The surface covered by this minibinder is mostly β-sheet, on a DUF4440 domain-containing protein from leotiomyceta. It offers a run of hydrophobic side chains, polar residues along neighboring strands, and a loop at the C-terminus. The binder, 89 residues long, meets it mainly with three strands and a helix.

Target sequence: MSSAEAQIKKTLEAYRDALVASDATGCSSLYVSDGVVMAQGFPSQLDVEFSFHEIVIVSDKYGFARTSSVGTQRVLGTGKVSNEGNQELFVMEKQGDDWKIGRYCFSTTKGPA

Starting binder sequence: QSYRVRLDAYSYRIFVEITADDDKLRFKIYVEFLTPPTDEELAQAIRRVRRHSRLLSGDRDAPARLRYTDENGDSFTPDADDDDLDDLR

Predicted starting complex, target first:
Amino acid sequence: MSSAEAQIKKTLEAYRDALVASDATGCSSLYVSDGVVMAQGFPSQLDVEFSFHEIVIVSDKYGFARTSSVGTQRVLGTGKVSNEGNQELFVMEKQGDDWKIGRYCFSTTKGPA
Amino acid sequence: QSYRVRLDAYSYRIFVEITADDDKLRFKIYVEFLTPPTDEELAQAIRRVRRHSRLLSGDRDAPARLRYTDENGDSFTPDADDDDLDDLR
Repeated sequence: MSSAEAQIKKTLEAYRDALVASDATGCSSLYVSDGVVMAQGFPSQLDVEFSFHEIVIVSDKYGFARTSSVGTQRVLGTGKVSNEGNQELFVMEKQGDDWKIGRYCFSTTKGPA
Repeated sequence: QSYRVRLDAYSYRIFVEITADDDKLRFKIYVEFLTPPTDEELAQAIRRVRRHSRLLSGDRDAPARLRYTDENGDSFTPDADDDDLDDLR
């Protein structure tokens, strides 16, 4: 694993930890400073684990990670809890010495009920 | 250069083609059906392609996008961009 790949993984592990801790400032600090508007509060609390399937370094400035996640989500407005399974694509951007989350997309791995 | 990322869904595959051009990334999202889709499966796939395109290449403005992910694609802003649909034709 290259150093850049390890740094990207570390950022996403910190993101998972911040999500689980409901640490909104911790979450937002892992995003690029000017590219993605981070919500000050999340509408949901997540308790998830990530699996890393691919981490690819594209250039000195960009990389991406393909992950999956499983766990639970609690919607803070209603208190409803659901089981969650998703595949994610994180587009990572190097800012200074750190790899940050620029964008991501995801889709549920659960079929229609 | 070019990278092709596959995000599997149950009855079809979503591909995100990532092209690096100098210091920019470009994204092209498309779907591959393993068997001919029903009309409903096609509509669902189009909504997913549209959603991924918005999240990766379009407007990342934020808080609405986070709430958008709380439900299904049908709860996002309606003005669908036909650019993504042309990739399916």

At the start, the binder's Tyr3, Val5, Val16, Ile18, Leu25 and Phe27 cover the target's Val56, Val58, Tyr62, Phe64, Leu89 and Val91. The binder's helix gathers His52, Leu55 and Leu56 around the target's Cys105.

All structures and binding effects here are model predictions, and experiments might show something different. Every mutation is in the binder, and each design is built from and compared with the working design, the best one so far.

## Design 1

With tyrosine 3 to tryptophan, tyrosine 10 to alanine, valine 31 to tyrosine and histidine 52 to phenylalanine, computed binding goes up. Trp3 spreads a larger ring over the same target residues, Val56, Val58 and Phe64. Phe52 keeps the target's Cys105 and adds Phe106, plausibly a better match for a nonpolar ring. Ala10 gives up the target's Pro112, Tyr31 makes no steady contact, and the binder shifts. The credit cannot be divided, and all four enter the working design.

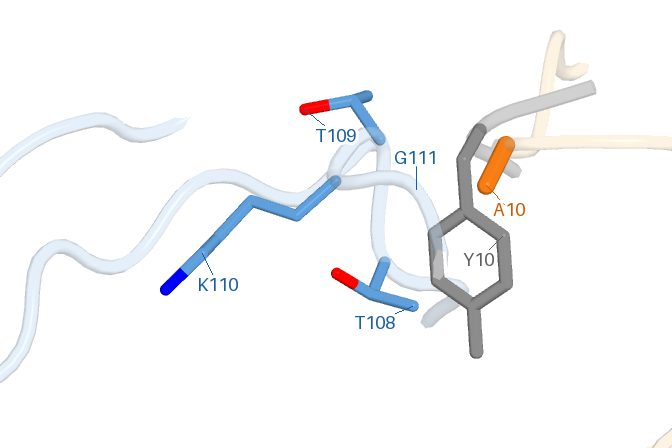
Tyrosine 10 to alanine near the target's Thr108 to Gly111, with the old side chain gray, the new one orange and target residues blue. Throughout, dashed lines are the polar contacts of just the one model drawn; the text follows the consensus of the predictions, so the two can differ.

## Design 2

Computed binding goes up again with aspartate 8 to glutamate, glutamine 44 to phenylalanine and leucine 55 to threonine. Phe44 lays a ring against the target's Thr108 and Pro112, where glutamine had no steady contact. The smaller Thr55 keeps the target's Cys105, adds Val36 and Met38, and forms a backbone hydrogen bond to Arg103. Glu8 retains the backbone bond to the target's Gln87. As the binder resettles, its Tyr12 hydrogen-bonds to the target's Ser107, and its Arg48 packs there too. All three mutations are kept.

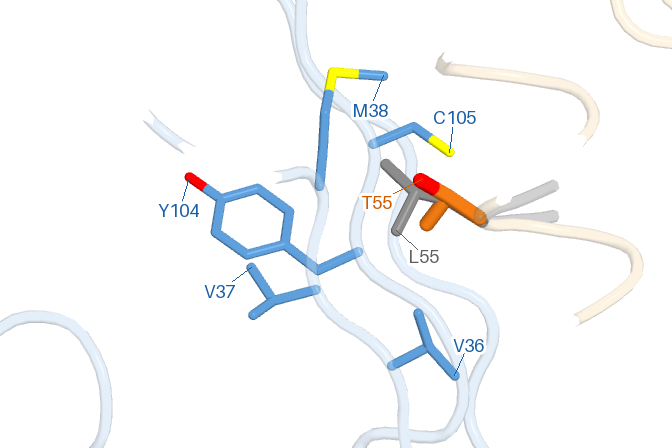
Leucine 55 to threonine beside the target's Val36, Met38 and Cys105.

## Design 3

Arginine 6 to tryptophan, glutamate 41 to tryptophan, arginine 48 to isoleucine and threonine 55 to phenylalanine send computed binding sharply down. The first three leave their contacts much as they were. Both Phe55 and the binder's Phe52 lose the target's Met38, suggesting that a bulky ring at 55 disturbs the helix's fit. Design 2 remains the working design.

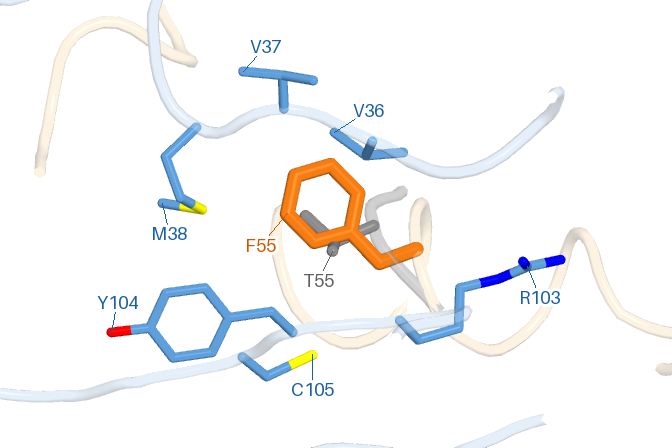
Threonine 55 to phenylalanine near the target's Val36, Met38, Arg103 and Cys105.

## Design 4

After isoleucine 14 to valine and lysine 24 to glutamate, computed binding goes down. Neither position had more than a slight contact. Elsewhere, the binder's Arg48 and Phe52 lose the target's Ser107, its Glu41 loses Pro112, and its Arg60 approaches the target's like-charged Arg103. The cost may be indirect.

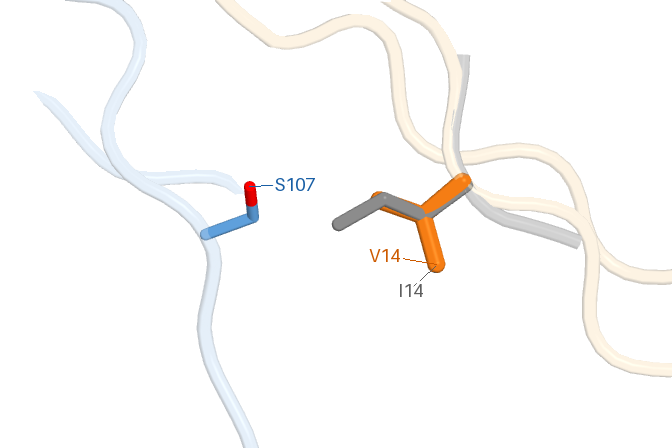
Isoleucine 14 to valine with the target's Ser107.

## Design 5

Leucine 7 to aspartate, paired with alanine 9 to threonine, brings computed binding down. Leu7 packs against the target's Gln87 and Glu88, whereas Asp7, short and possibly repelled by Glu88, holds neither. Thr9 has no steady partner. The binder shifts, and its Tyr12 loses the bond to the target's Ser107.

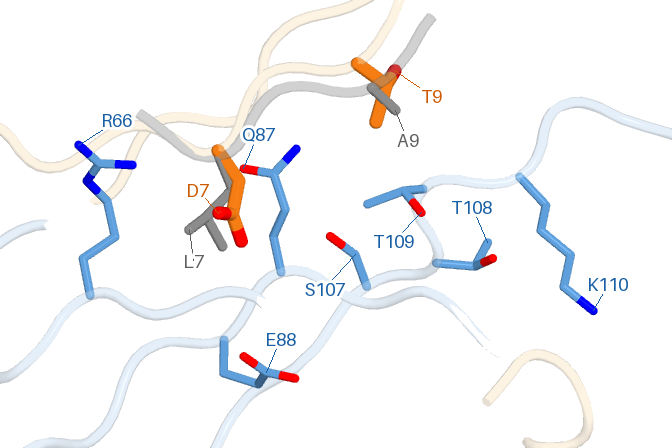
Leucine 7 to aspartate and alanine 9 to threonine near the target's Gln87, Glu88 and Thr108.

## Design 6

Computed binding goes down steeply with arginine 6 to alanine, tyrosine 12 to glutamine and aspartate 23 to arginine. Gln12 only grazes the target's Ser107, without tyrosine's hydrogen bond. Asp23 lies against the target's Lys61, and Arg23 loses that contact, perhaps through charge repulsion. Position 6 stays peripheral.

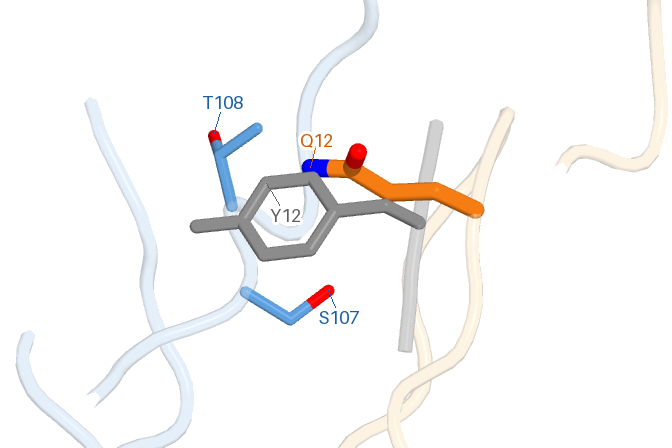
Tyrosine 12 to glutamine beside the target's Ser107 and Thr108.

## Design 7

Glutamate 8 to tyrosine and valine 16 to methionine take computed binding far down. The complex cannot be placed reliably, so the new contacts are unknown. In the working design, Glu8 bonds through backbone to the target's Gln87 and Val16 packs on its Leu89. Either larger replacement might upset the strands' fit.

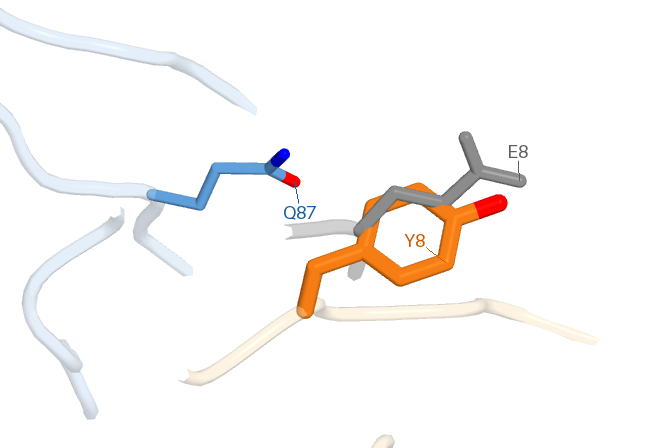
Glutamate 8 to tyrosine with the target's Gln87.

## Design 8

With arginine 6 to histidine and phenylalanine 44 to leucine, computed binding goes down. His6, like arginine, only brushes the target's Arg66. Leu44 loses the packing on the target's Thr108 and Pro112, which suggests that this spot needs the reach and flat face of a ring.

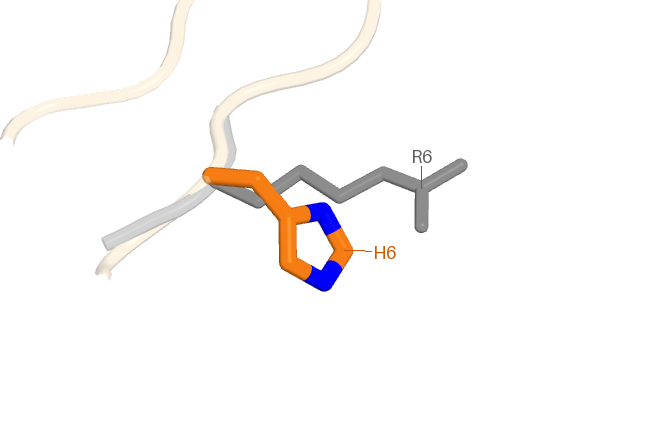
Arginine 6 to histidine, with no target residue close enough to be drawn.

## Design 9

Glutamate 8 to arginine, phenylalanine 27 to glutamate, glutamate 41 to arginine and arginine 89 to lysine produce a large fall in computed binding. No dependable binding arrangement emerges. All four original residues touch the target. One suspect is the charge introduced at 27, where phenylalanine covers the target's hydrophobic Val91.

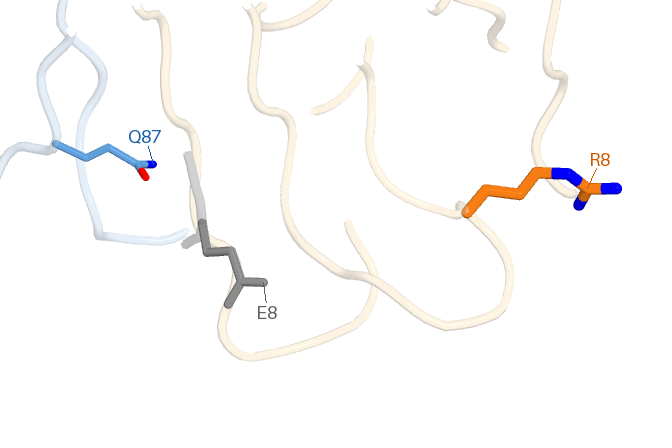
Glutamate 8 to arginine, overlaid on the working design's pose, with the target's Gln87.

## Design 10

Computed binding goes down with tryptophan 3 to tyrosine and isoleucine 14 to glutamine. Tyr3 touches the same target residues as tryptophan, with a smaller ring. Gln14 gains a hydrogen bond to the target's Ser107, but the binder's Tyr12 and Arg48 lose their hold on that serine. The new bond may simply displace an existing one.

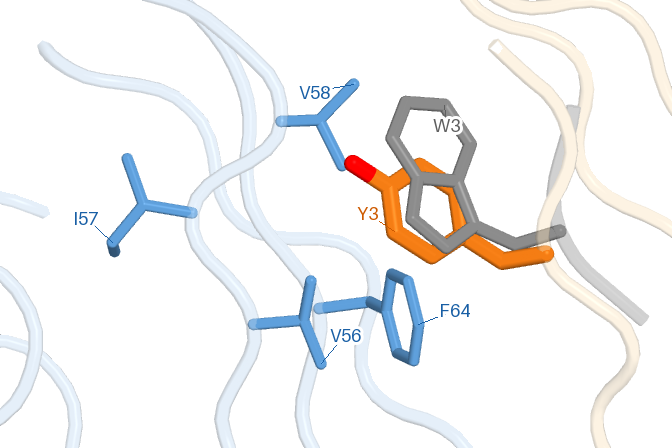
Tryptophan 3 to tyrosine against the target's Val56, Val58 and Phe64.

## Design 11

Under alanine 10 to glutamine, isoleucine 14 to leucine, phenylalanine 52 to tryptophan and arginine 89 to glutamine, computed binding goes down. Phe52 spans the target's Met38, Cys105, Phe106 and Ser107, while Trp52 keeps only Cys105 and may be too large. Gln89 loses a backbone bond to the target's Gly41. Gln10 and Leu14 add nothing, and the binder shifts.

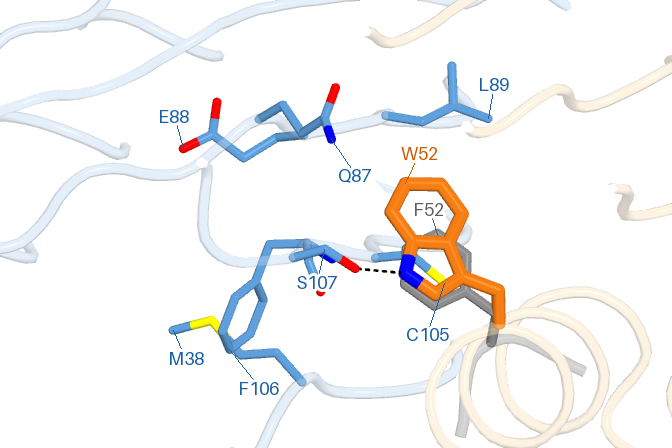
Phenylalanine 52 to tryptophan near the target's Met38, Cys105, Phe106 and Ser107.

## Design 12

Valine 5 to tryptophan, tyrosine 12 to aspartate, arginine 48 to threonine and arginine 51 to leucine move computed binding down. Trp5 trades the target's Phe64 and Arg66 for Val56. Asp12 and Thr48, both shorter, largely lose the target's Ser107. Leu51 still packs on the target's Met38, but cannot supply arginine's hydrogen bond to the Ala39 backbone.

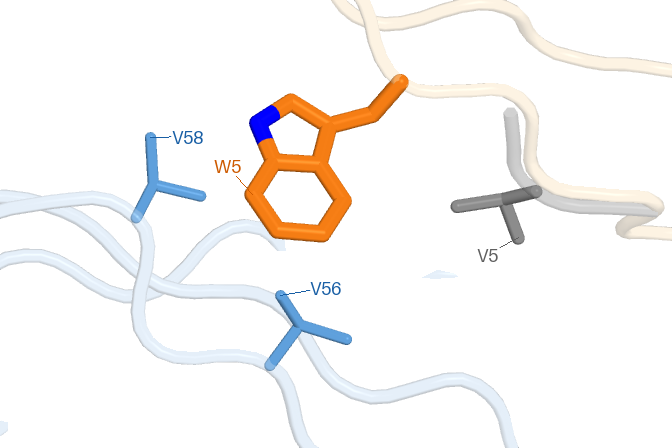
Valine 5 to tryptophan beside the target's Val56 and Val58.

## Design 13

Combining valine 5 to tyrosine, phenylalanine 44 to leucine and phenylalanine 52 to tyrosine drives computed binding far down. The binder's placement is too uncertain to read contacts. Leu44 also appears in the milder loss of design 8, so extra bulk at 5 or a hydroxyl beside the target's Met38 and Phe106 may add to the cost.

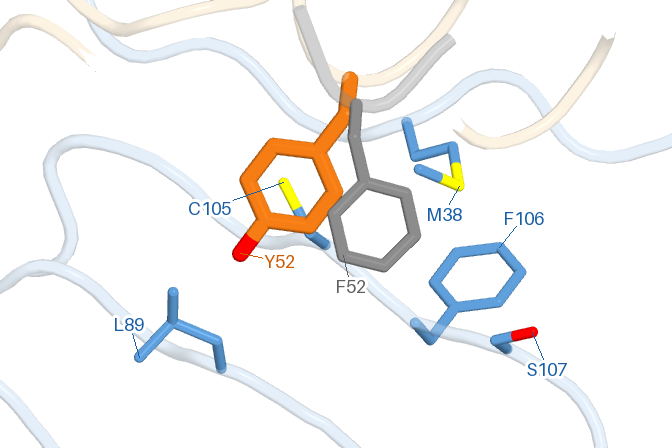
Phenylalanine 52 to tyrosine, overlaid on the working design's pose, near the target's Met38, Cys105 and Phe106.

## Design 14

Computed binding goes down heavily with arginine 6 to tryptophan, leucine 7 to glutamate, alanine 10 to proline and arginine 89 to methionine. Again there is no trustworthy pose. Glu7 would put an acid near the target's Glu88, as in design 5, and Pro10 restricts a loop, but neither explanation is tested alone.

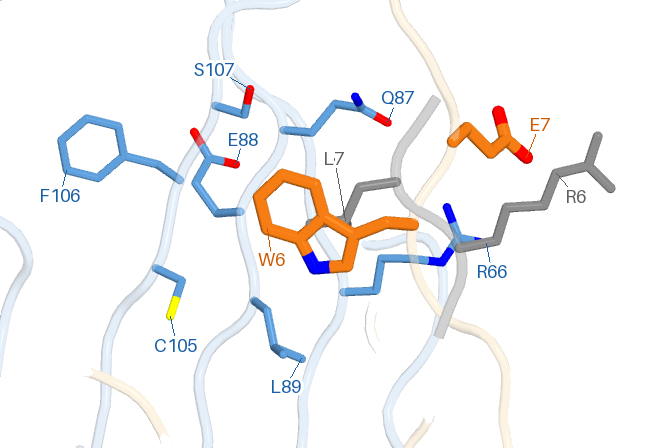
Leucine 7 to glutamate and arginine 6 to tryptophan near the target's Arg66, Gln87 and Glu88.

## Design 15

Glutamine 1 to tryptophan, leucine 7 to valine and glutamate 8 to aspartate lower computed binding. Position 1 stays off the target, and Asp8 keeps the backbone bond to the target's Gln87. Val7 also touches Gln87 but loses Glu88, so length at 7 may matter as well as nonpolar character.

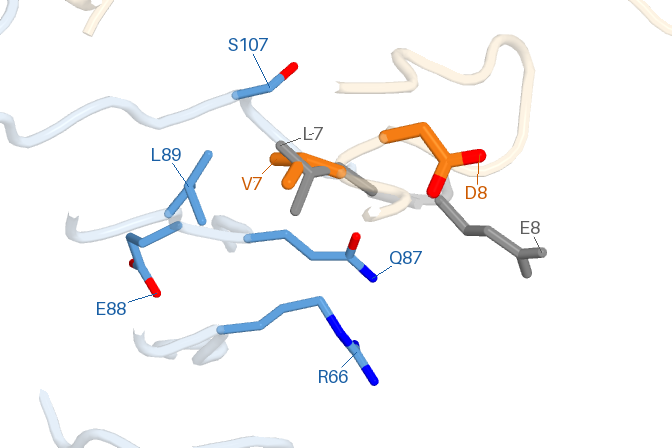
Leucine 7 to valine and glutamate 8 to aspartate beside the target's Gln87 and Glu88.

## Design 16

With serine 11 to aspartate, isoleucine 14 to valine and leucine 56 to valine, computed binding goes down. The shorter Val56 loses leucine's packing on the target's Arg103 and Cys105, while Asp11 and Val14 make no firm contact. The binder shifts. Its Leu7 and Glu8 gain contacts, but apparently too little to offset losses that include the target's Phe64 from Val5 and Ser107 from Tyr12.

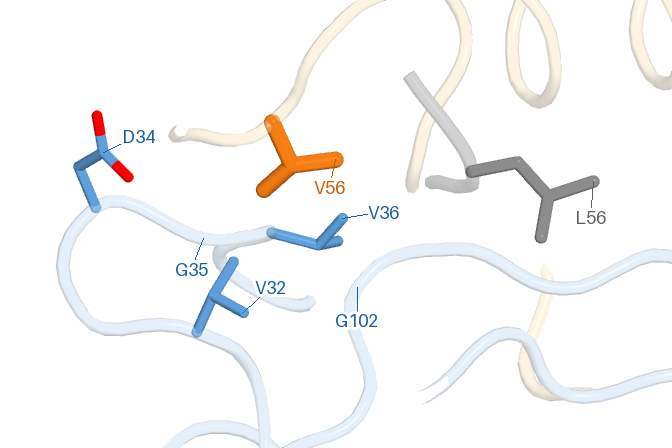
Leucine 56 to valine near the target's Val32, Val36 and Gly102.

## Design 17

Computed binding goes down after glutamate 8 to serine and phenylalanine 52 to methionine. Ser8 preserves the backbone bond to the target's Gln87. Met52 keeps the target's Met38 and Ser107 but loses Cys105 and Phe106, so a flexible chain seems to fill this site less well than a phenyl ring.

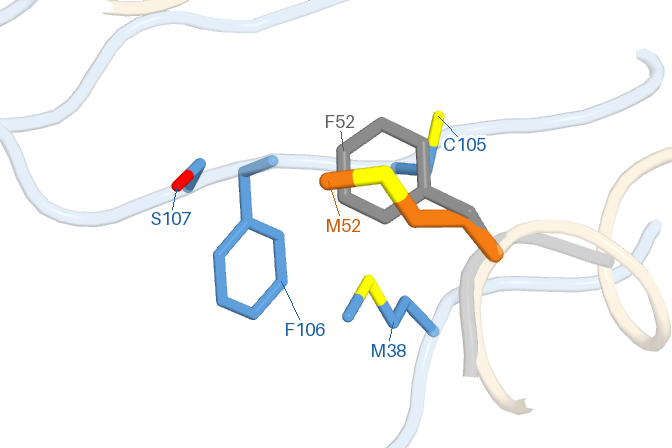
Phenylalanine 52 to methionine with the target's Met38, Cys105, Phe106 and Ser107.

## Design 18

Alanine 9 to proline and tyrosine 31 to lysine bring computed binding down. Pro9 gains packing on the target's Ser107, and position 31 remains out of steady contact. The contacts do not explain the loss.

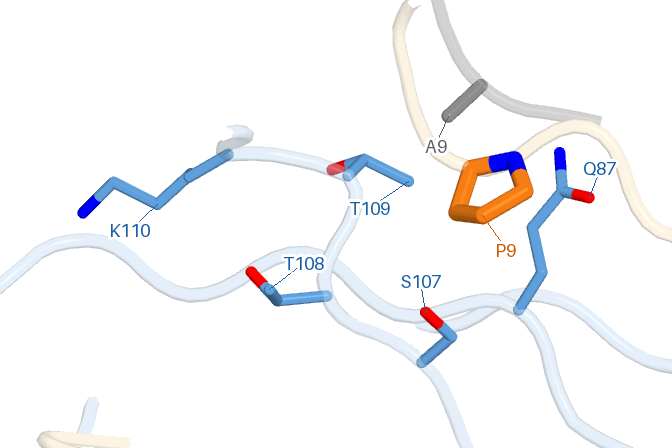
Alanine 9 to proline near the target's Gln87, Ser107 and Thr108.

## Design 19

With aspartate 23 to glutamate and glutamate 41 to glutamine, computed binding goes up sharply. Glu23, one carbon longer, turns a simple contact with the target's Lys61 into a salt bridge. Gln41 keeps the target's Pro112, adds Ala113 and hydrogen-bonds to that residue's backbone, where a neutral amide plausibly suits the chain end better than an acid. The binder shifts, and its Phe44 gains the target's Gly111. Its Arg48 loses the target's Ser107, so that contact appears dispensable. Both mutations are kept, their separate shares unknown.

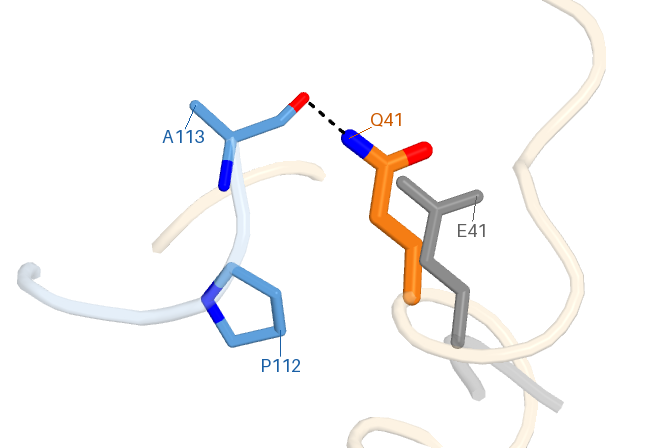
Glutamate 41 to glutamine beside the target's Pro112 and Ala113.

## What the target wants

Design 19, which also carries the mutations of designs 1 and 2, is the best overall. Its computed binding is far above that of the start, and its interface is predicted with confidence.

Final binder sequence: QSWRVRLEAASYRIFVEITADDEKLRFKIYYEFLTPPTDEQLAFAIRRVRRFSRTLSGDRDAPARLRYTDENGDSFTPDADDDDLDDLR

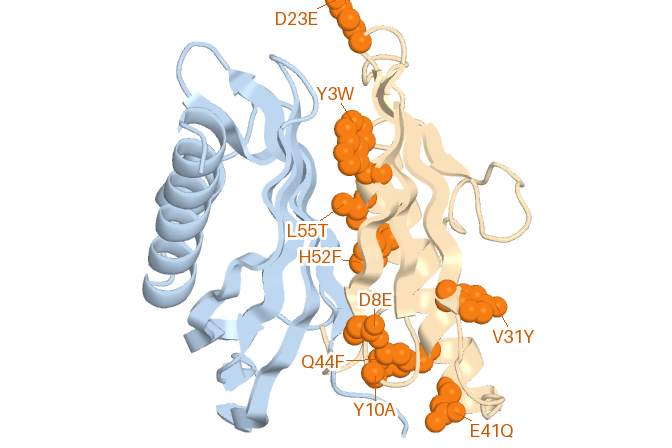
The final complex, with the target pale blue, the binder pale orange and side chains that differ from the start as orange spheres.

Mutations always come in groups here, so preferences at single positions are inferences. On the binder's strands, the predictions favor nonpolar cover: Trp3 and a compact Val5 around the target's Phe64, Leu7 along its Gln87 and Glu88, and Val16, Ile18, Leu25 and Phe27 over the rest of the hydrophobic patch. On the helix, they favor Phe44 against the target's Pro112, and Phe52, a small Thr55 and a full-length Leu56 around its Cys105.

The favored polar contacts join the binder's Tyr12 to the target's Ser107, Glu23 to Lys61, and Gln41 to the Ala113 backbone, with backbone bonds from binder positions 8, 10 and 55. The binder's tail also contributes contacts, with Asp87 pairing with the target's Lys80 and Arg89 bonding to its Tyr104.

The predictions argue against acids at binder positions 7 and 27, a positive charge at 23, large rings at 5 and 55, shorter side chains at 7, 12, 44 and 56, and replacing the phenylalanine at 52.